# Tuning a nanobody against SepF

The starting design was a 115-residue nanobody, modelled against a sequence from the cell division protein SepF of Pseudofrankia. All structures and effects on binding described here were computed, and none has been checked by experiment.

Target sequence: MTVAVEPADGAPVFVIHEYRDVAPAARDVRTSGAVIVDVRPADDEARRRVVDFLAGVGFGIGTSPLRLAEGVYFLSGERTPTRSEHERFRP

Starting nanobody: QVQLQESGGGLVQPGGSLRLSCAASGSILSFNAVGWYRQPPGKQREWVATIYSRGDIVYADSVKGRFAISRDNAKNTVYLQMNDLKPEDTAVYYCNANRGIRDSWGQGTQVTVSS

Co-folded model of the target and the binder:
């Protein structure tokens, strides 16, 4: 079960250990307007599956995931990442 | 398979200006974002500025007000105008183009700000 970590400002961060952990982020993108998905804890197979899934979700809402850092993706149909979101993750 | 080539680096005095170019081998309109990053001597790479396909622009706090990112779609080139340069701006500057989950990096161009 993945629980989002809410930053001081910006989109909620969903940390992925296994592929199924991405589902809450996909549900929340409409509610929160933007999500950040961190796949760094996941193994290579799960990362690839999550990233492909996010590309599909993005297609469905008219956008694409944006890489903030290795293994960290921003997804929103409403806005682009803020300065704070960019600076939180080492590129 | 898009390739990026940075240019425009060099040696400049504090307070000076320099314009970097990032030329793409294909259409930059196909990317969601094009950004500039830099790696100072002995430090990890850090984000500088990004221009998104929609036209939104975001700058790192350390360069806001001094640097300006822009693009020329006809030339498939993104620019970074750097004004009021300081010694701490010394770094290798890289451009990165992002389309979905894929990105491409240039080889980098050296900027040195020194008396």
């Amino acid at each position: 079960m993945t629980v989002a970590v809410e930053p001081a400002d910006g989109a909620p961060v969903f940390v992925i250990h296994e592929y199924r952990d991405v589902a809450p982020a996909a549900r929340d993108v409409r509610t929160s307007g933007a999500v950040i998905v961190d796949v760094r804890p996941a193994d290579d197979e799960a990362r690839r599956r999550v990233v492909d899934f996010l590309a599909g979700v993005g297609f469905g809402i008219g956008t694409s995931p944006l890489r903030l850092a290795e293994g960290v993706y921003f997804l929103s149909g409403e806005r682009t990442p803020t300065r704070s979101e960019h600076e939180r993750f080492r590129p | 398979q898009v390739q990026l080539q940075e240019s425009g680096g060099g040696l400049v005095q504090p307070g000076g200006s320099l314009r970097l170019s990032c030329a793409a081998s294909g259409s930059i309109l196909s990317f969601n974002a094009v950004g500039w990053y830099r790696q100072p001597p002995g430090k990890q790479r850090e984000w500088v500025a990004t221009i998104y396909s929609r036209g939104d622009i975001v700058y790192a706090d350390s360069v806001k007000g001094r640097f300006a990112i822009s693009r020329d779609n006809a030339k498939n080139t993104v620019y970074l105008q750097m004004n009021d340069l300081k010694p701490e701006d010394t770094a290798v500057y890289y451009c990165n183009a992002n389309r979905g989950i894929r990105d491409s990096w240039g080889q980098g161009t050296q900027v040195t700000v020194s008396s």

Residues are numbered sequentially along each chain, without an antibody numbering scheme.

The nanobody used its framework as well as its loops. Framework Trp47 lay against the target's helical Arg83, His86 and Glu87, while Tyr37 met the target's Pro91. From CDR2, Tyr52 rested on SepF's Leu66, Thr80 and Pro81 and hydrogen-bonded to His86. In CDR3, Ile101 touched the target's Val51 and Pro65, and Asp103 formed a salt bridge with its Arg67.

## The loops around the target's Ser64, Pro65 and Leu66

The first variant, G100E in CDR3, left the ranking essentially unchanged. Gly100 had only grazed the target's Ser64 and Pro65, and glutamate did the same, finding no partner for its charge. The starting design stayed in place.

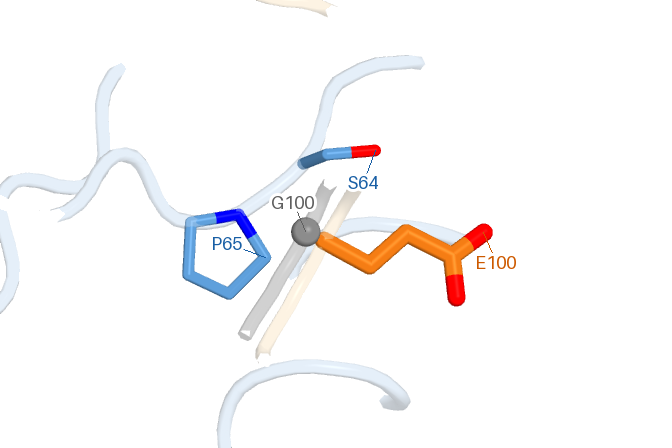
G100E beside the target's Ser64 and Pro65, with the old side chain in gray, the new one in orange and target residues in blue. These views use one predicted model apiece and draw its polar contacts as dashes; the text counts only contacts that most of the models share.

Y52E/G100S ranked far lower, and no reliable binding pose emerged. Glutamate replaced the ring that had linked the target's Leu66, Thr80, Pro81 and His86. Since position 100 had just tolerated a larger residue, losing Tyr52 was the likelier cause, though the pair was not separated.

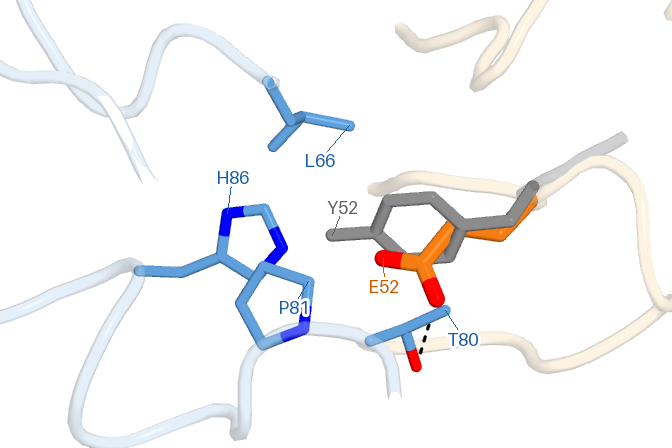
Y52E with the target's Leu66, Thr80, Pro81 and His86.

With N32P/S53R, the modelled interface improved. In CDR1, Asn32 had merely brushed the target's Ser64 and Leu66, whereas proline settled against Leu66. Position 53 in CDR2 made no lasting contact as either residue. CDR3 also engaged further: Asn98 leaned on the target's Arg67 and hydrogen-bonded to its backbone, and Gly100 formed a backbone hydrogen bond with Pro65. Neither mutation could be credited alone, and both were carried forward in the best design so far.

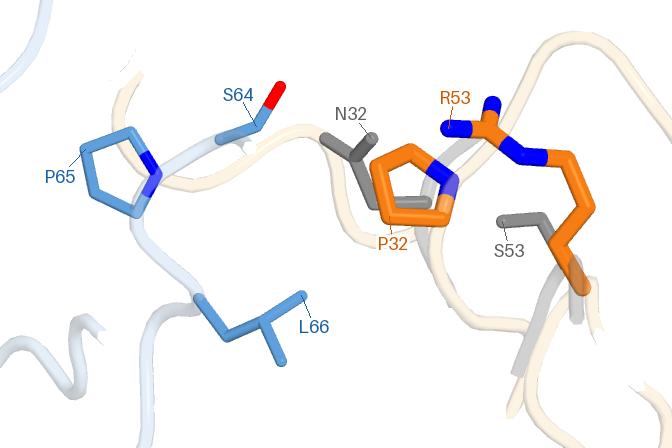
N32P/S53R with the target's Ser64, Pro65 and Leu66.

## CDR2 and CDR3, from the target's His86 to its Val51

T50S in CDR2 was computed to be unfavorable. Both threonine and serine made only glancing contact with the target's His86, but the binder's Asn98 stopped packing against the target's Arg67. Threonine's extra methyl group may have helped position the surrounding binder residues.

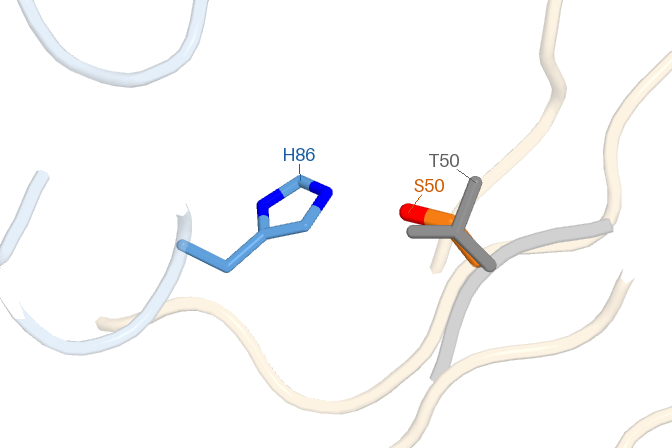
T50S next to the target's His86.

G100L ranked lower. Leucine reached the target's Val51, Leu54, Ala55, Pro65 and Tyr73, and the binder's Pro32 picked up Ser64, but the backbone hydrogen bond from position 100 to Pro65 disappeared. A greasy side chain looks well suited to that patch, yet fitting it in may have shifted the loop at a cost the extra contact did not repay.

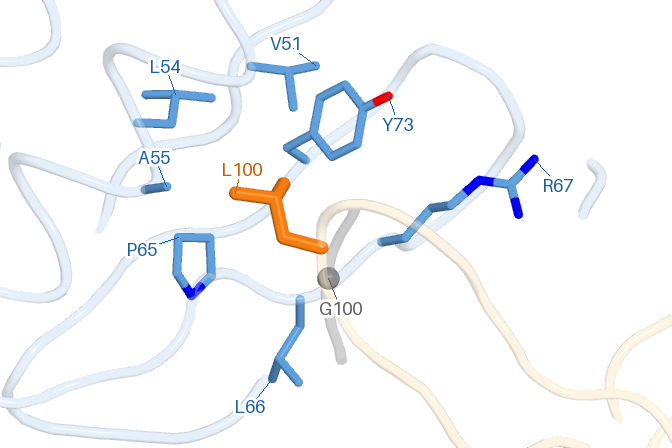
G100L among the target's Val51, Leu54, Ala55, Pro65, Leu66, Arg67 and Tyr73.

## Binder side chains facing Leu66 and Arg67

P32A/Y52R was expected to reduce affinity sharply, and the complex could not be placed with confidence. Both original residues had rested on the target's Leu66. Alanine offers less surface than proline, and a flexible, charged arginine is probably a poor stand-in for a flat ring there.

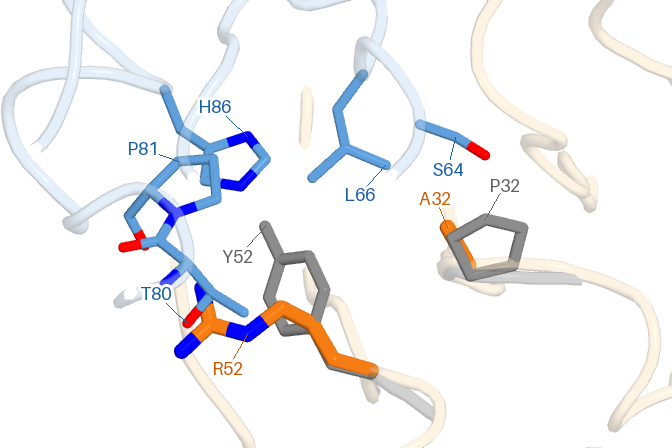
P32A/Y52R laid onto the earlier design's pose, with the target's Ser64, Leu66, Thr80, Pro81 and His86.

The modelled interface deteriorated severely with P32M/N98D, leaving no dependable pose. Pro32 and Asn98 had both touched the target's Leu66, and Asn98 had also bonded to the backbone of Arg67. Aspartate might seem a natural partner for an arginine, but it lacks asparagine's hydrogen-bond donor. That loss, or the longer methionine, could have been responsible.

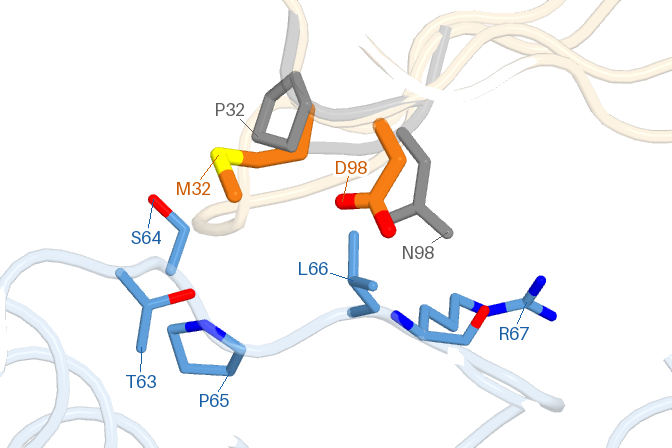
P32M/N98D overlaid on the earlier pose, beside the target's Thr63, Ser64, Pro65, Leu66 and Arg67.

N98L/I101L also ranked far lower, with its placement uncertain. Leucine at 98 could not reproduce asparagine's side-chain hydrogen bonding. At 101, it changed the branching of a residue that had fitted against the target's Val51 and Tyr73. Either change might have unsettled CDR3.

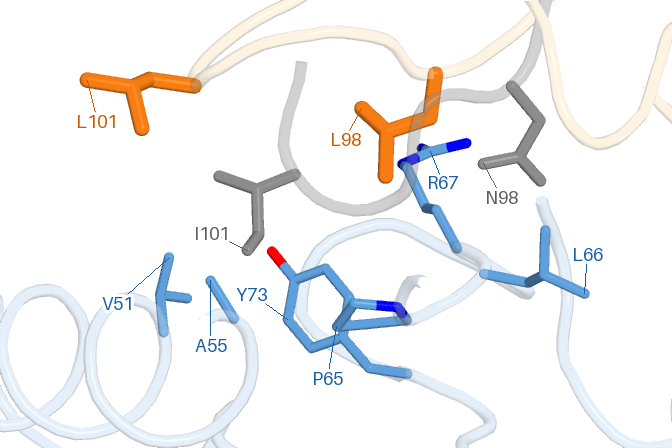
N98L/I101L on the earlier pose, with the target's Val51, Ala55, Pro65, Leu66, Arg67 and Tyr73.

D56I/N98Y was computed to be strongly unfavorable and gave no trustworthy pose. Asp56 in CDR2 had only skimmed the target's Thr80 in the best design so far, while tyrosine put a bulky ring where Asn98 had met Leu66 and Arg67. The repeated pattern suggested that position 98 needs a small amide, although each replacement had come with a second mutation.

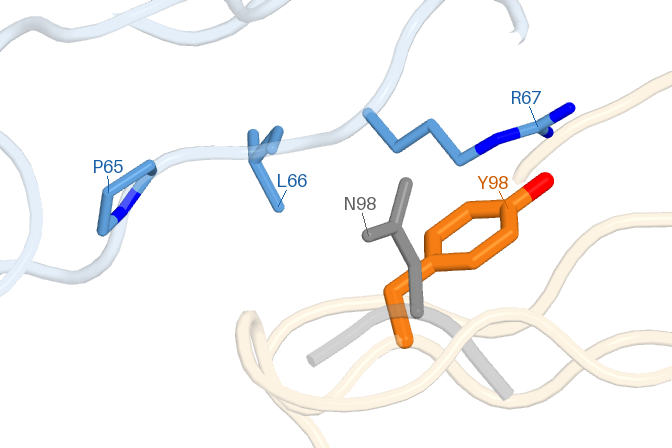
N98Y placed in the earlier pose, near the target's Pro65, Leu66 and Arg67.

## The His86 helix and the Pro65 loop

T50N dropped the design a long way in the ranking. Asparagine, like threonine, hardly met the target's His86, but the framework contacts changed. The binder's Tyr37 lost the target's Pro91 and Trp47 lost Glu87, while its Glu46 gained a salt bridge to Arg90. The different shape at position 50 may have disturbed the neighboring aromatic side chains.

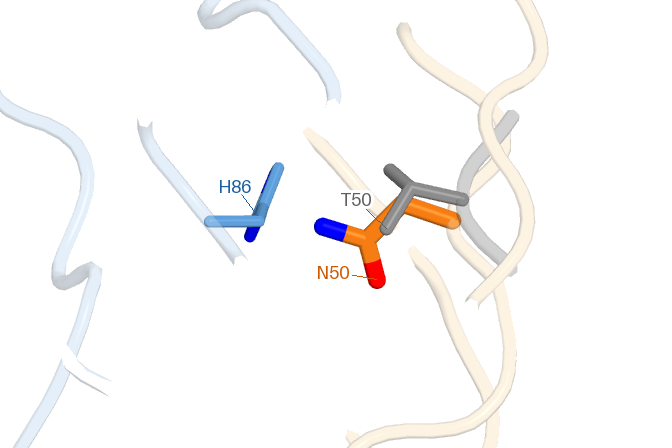
T50N alongside the target's His86.

R99P in CDR3 was expected to lower affinity greatly, and no convincing pose remained. Arg99 had made only faint contact with the target's Pro65, so lost contacts explain little. Proline restricts the backbone and removes its amide hydrogen, which may have prevented the loop from taking the shape it needed.

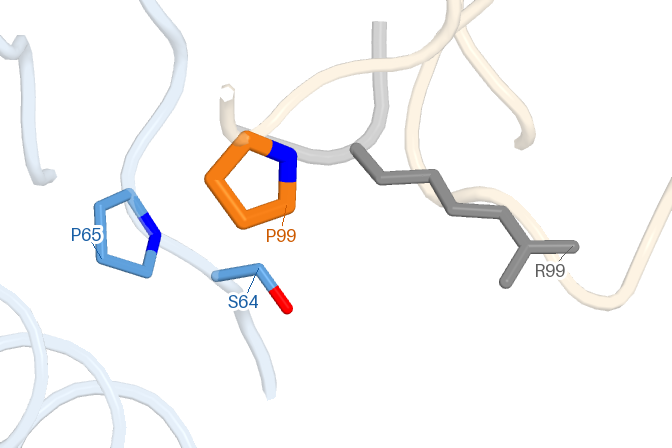
R99P near the target's Ser64 and Pro65.

For Y52F/V58A, the modelled interface deteriorated drastically and the pose became unreliable. Phenylalanine kept the ring but lacked the hydroxyl that probably supplied Tyr52's hydrogen bond to the target's His86. Alanine shortened a CDR2 side chain that had rested on the target's Arg83. Either loss could have mattered.

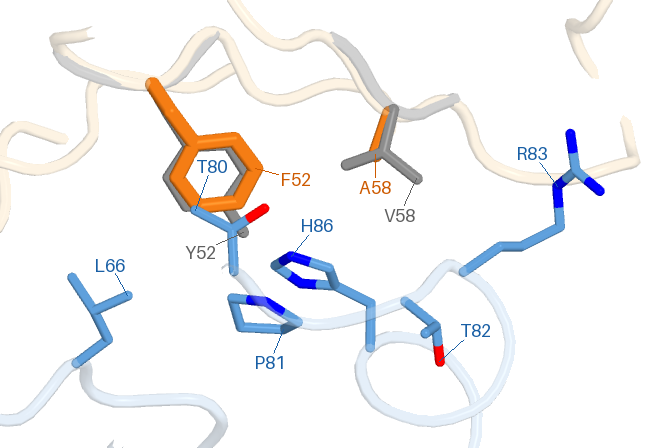
Y52F/V58A superimposed on the earlier pose, with the target's Leu66, Thr80, Pro81, Thr82, Arg83 and His86.

## CDR1 and CDR2 between Leu66 and His86

P32D ranked higher. Aspartate lay against the target's Leu66 as proline had, and the binder's Asp56 now packed against the target's Thr80. Meanwhile, Asn98 lost both Leu66 and its hydrogen bond to Arg67, and Gly100 lost its bond to Pro65. These contacts do not readily explain the gain, but those CDR3 hydrogen bonds were evidently dispensable here. Asp32 joined Arg53 in the best design so far.

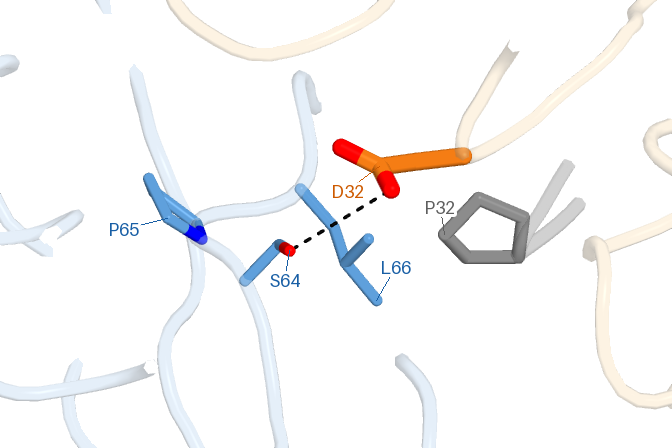
P32D with the target's Ser64, Pro65 and Leu66.

T50S, tried on this new background, was again computed to be unfavorable. Contact with the target's His86 remained marginal, while the binder's Asp56 and Asn98 lost their packing on Thr80 and Arg67, respectively. The repeat supported an indirect, structural role for threonine's methyl group.

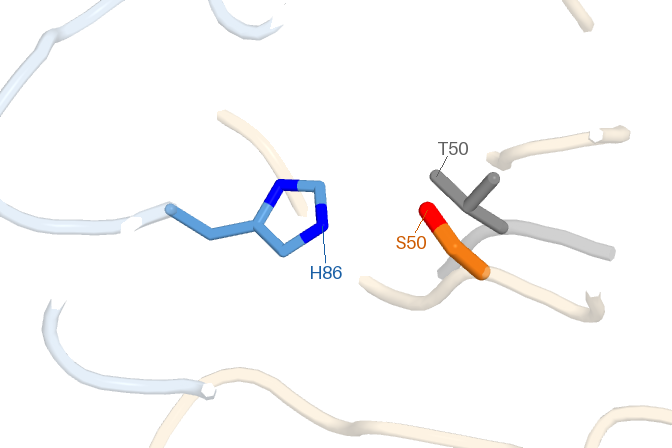
T50S and the target's His86.

D32M/V58S ranked much lower and yielded no credible pose. Methionine lengthened the side chain at the target's Leu66, and serine removed the nonpolar surface that Val58 had presented to Arg83 and His86. Both positions had featured in earlier unfavorable pairs, so the cause remained ambiguous.

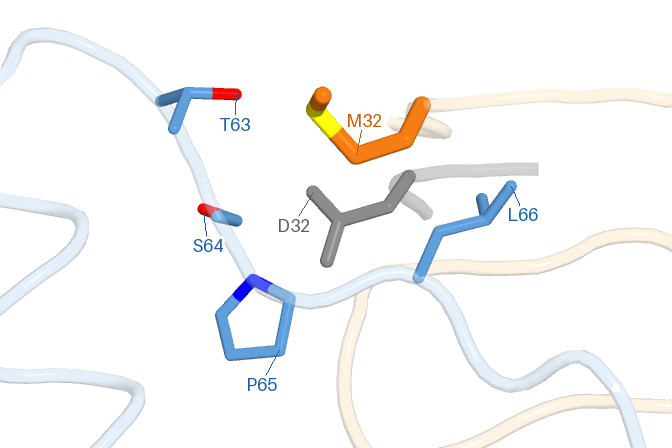
D32M facing the target's Thr63, Ser64, Pro65 and Leu66.

D32L/Y52I was expected to reduce affinity steeply, again without a well-defined pose. Both new side chains were hydrophobic, seemingly a match for the target's Leu66. Isoleucine, however, has neither tyrosine's reach nor its hydroxyl, so it probably could not span Leu66, Thr80, Pro81 and His86. Leucine's share of the effect was unknown.

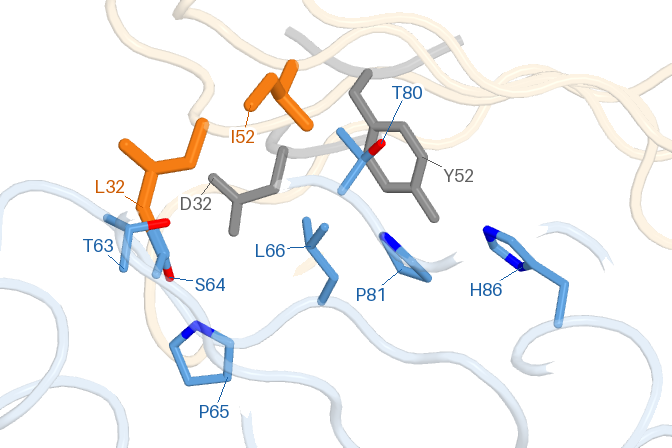
D32L/Y52I with the target's Thr63, Ser64, Pro65, Leu66, Thr80, Pro81 and His86.

With T50D, the modelled interface deteriorated so far that the pose was unresolved. Thr50 had scarcely touched the target's His86, yet smaller, larger and charged replacements had all fared worse. Its compact, branched shape probably suited this spot, and a charge may have been an added burden.

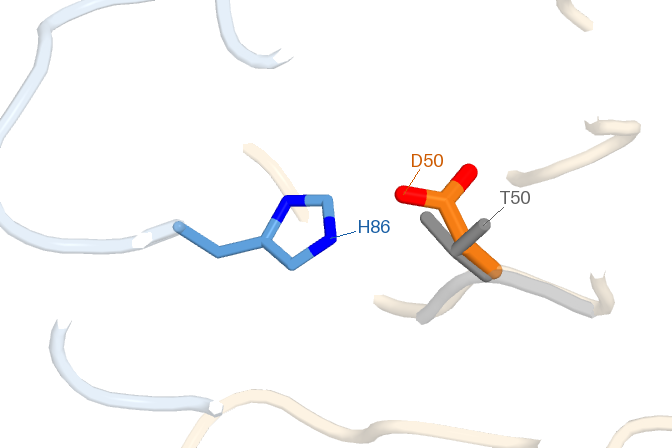
T50D mapped onto the earlier pose, beside the target's His86.

L29A/D32P ranked far lower. Position 29 in CDR1 had no persistent target contact before or after, and the restored proline only grazed the target's Ser64 and Leu66. The binder's Asn98 traded packing on Arg67 for Leu66, Ile101 gained Pro65, and Asp56 lost its packing on Thr80. Undoing P32D probably contributed, and Leu29 may also have supported the loop from within.

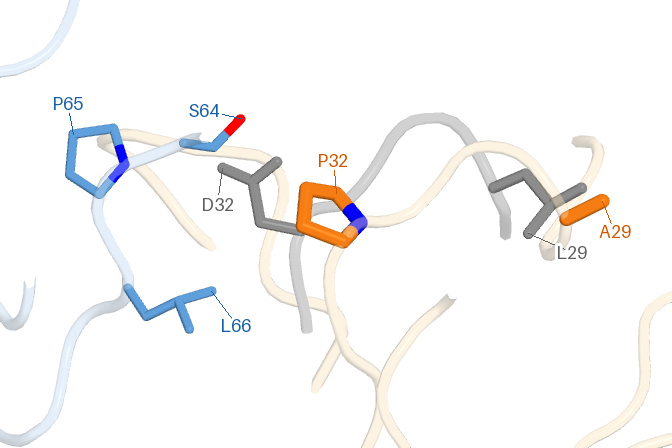
L29A/D32P with the target's Ser64, Pro65 and Leu66.

## What this SepF surface asks of a binder

The best design overall was the P32D variant, which differed from the start by N32D/S53R. It ranked far higher than the starting nanobody, although its predicted interface was only moderately confident.

Final nanobody: QVQLQESGGGLVQPGGSLRLSCAASGSILSFDAVGWYRQPPGKQREWVATIYRRGDIVYADSVKGRFAISRDNAKNTVYLQMNDLKPEDTAVYYCNANRGIRDSWGQGTQVTVSS

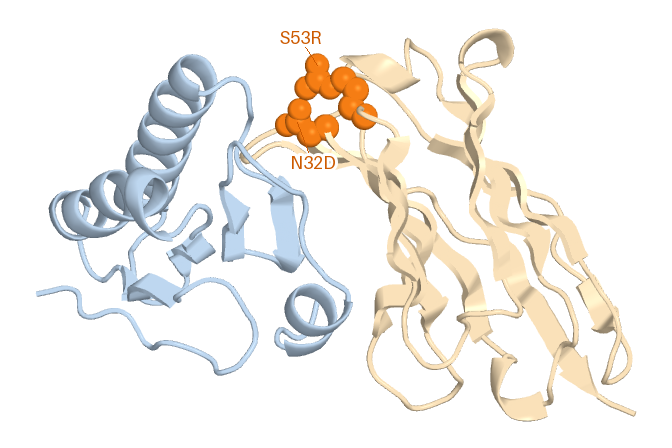
The whole final complex, with the target in pale blue, the binder in pale orange and the side chains that differ from the start as orange spheres.

The predictions favor a tyrosine at binder position 52, with a ring to cover the target's Leu66, Thr80 and Pro81 and a hydroxyl within reach of His86. They also favor nonpolar Val58 against Arg83 and His86, and the small amide of Asn98 beside Arg67. All three were changed only in pairs, so their individual importance is inferred. Single mutations gave clearer support to Thr50, and to aspartate over proline at position 32, next to Leu66. Arg53 was retained without evidence of its own benefit.

The rest of the modelled interface rested on aromatic Trp47 against the target's Arg83, His86 and Glu87, Tyr37 against Pro91, hydrophobic Ile101 against Arg48 and Val51, and acidic Asp103 paired with Arg67. Of these binder residues, only Ile101 was varied, and never alone.

The predictions argue against serine, asparagine or aspartate at 50, proline at 99 and leucine at 100, and more tentatively against long hydrophobic side chains at 32. They favor preserving the residues that appear to shape the binding surface, even those that hardly touch SepF, over simply adding contacts.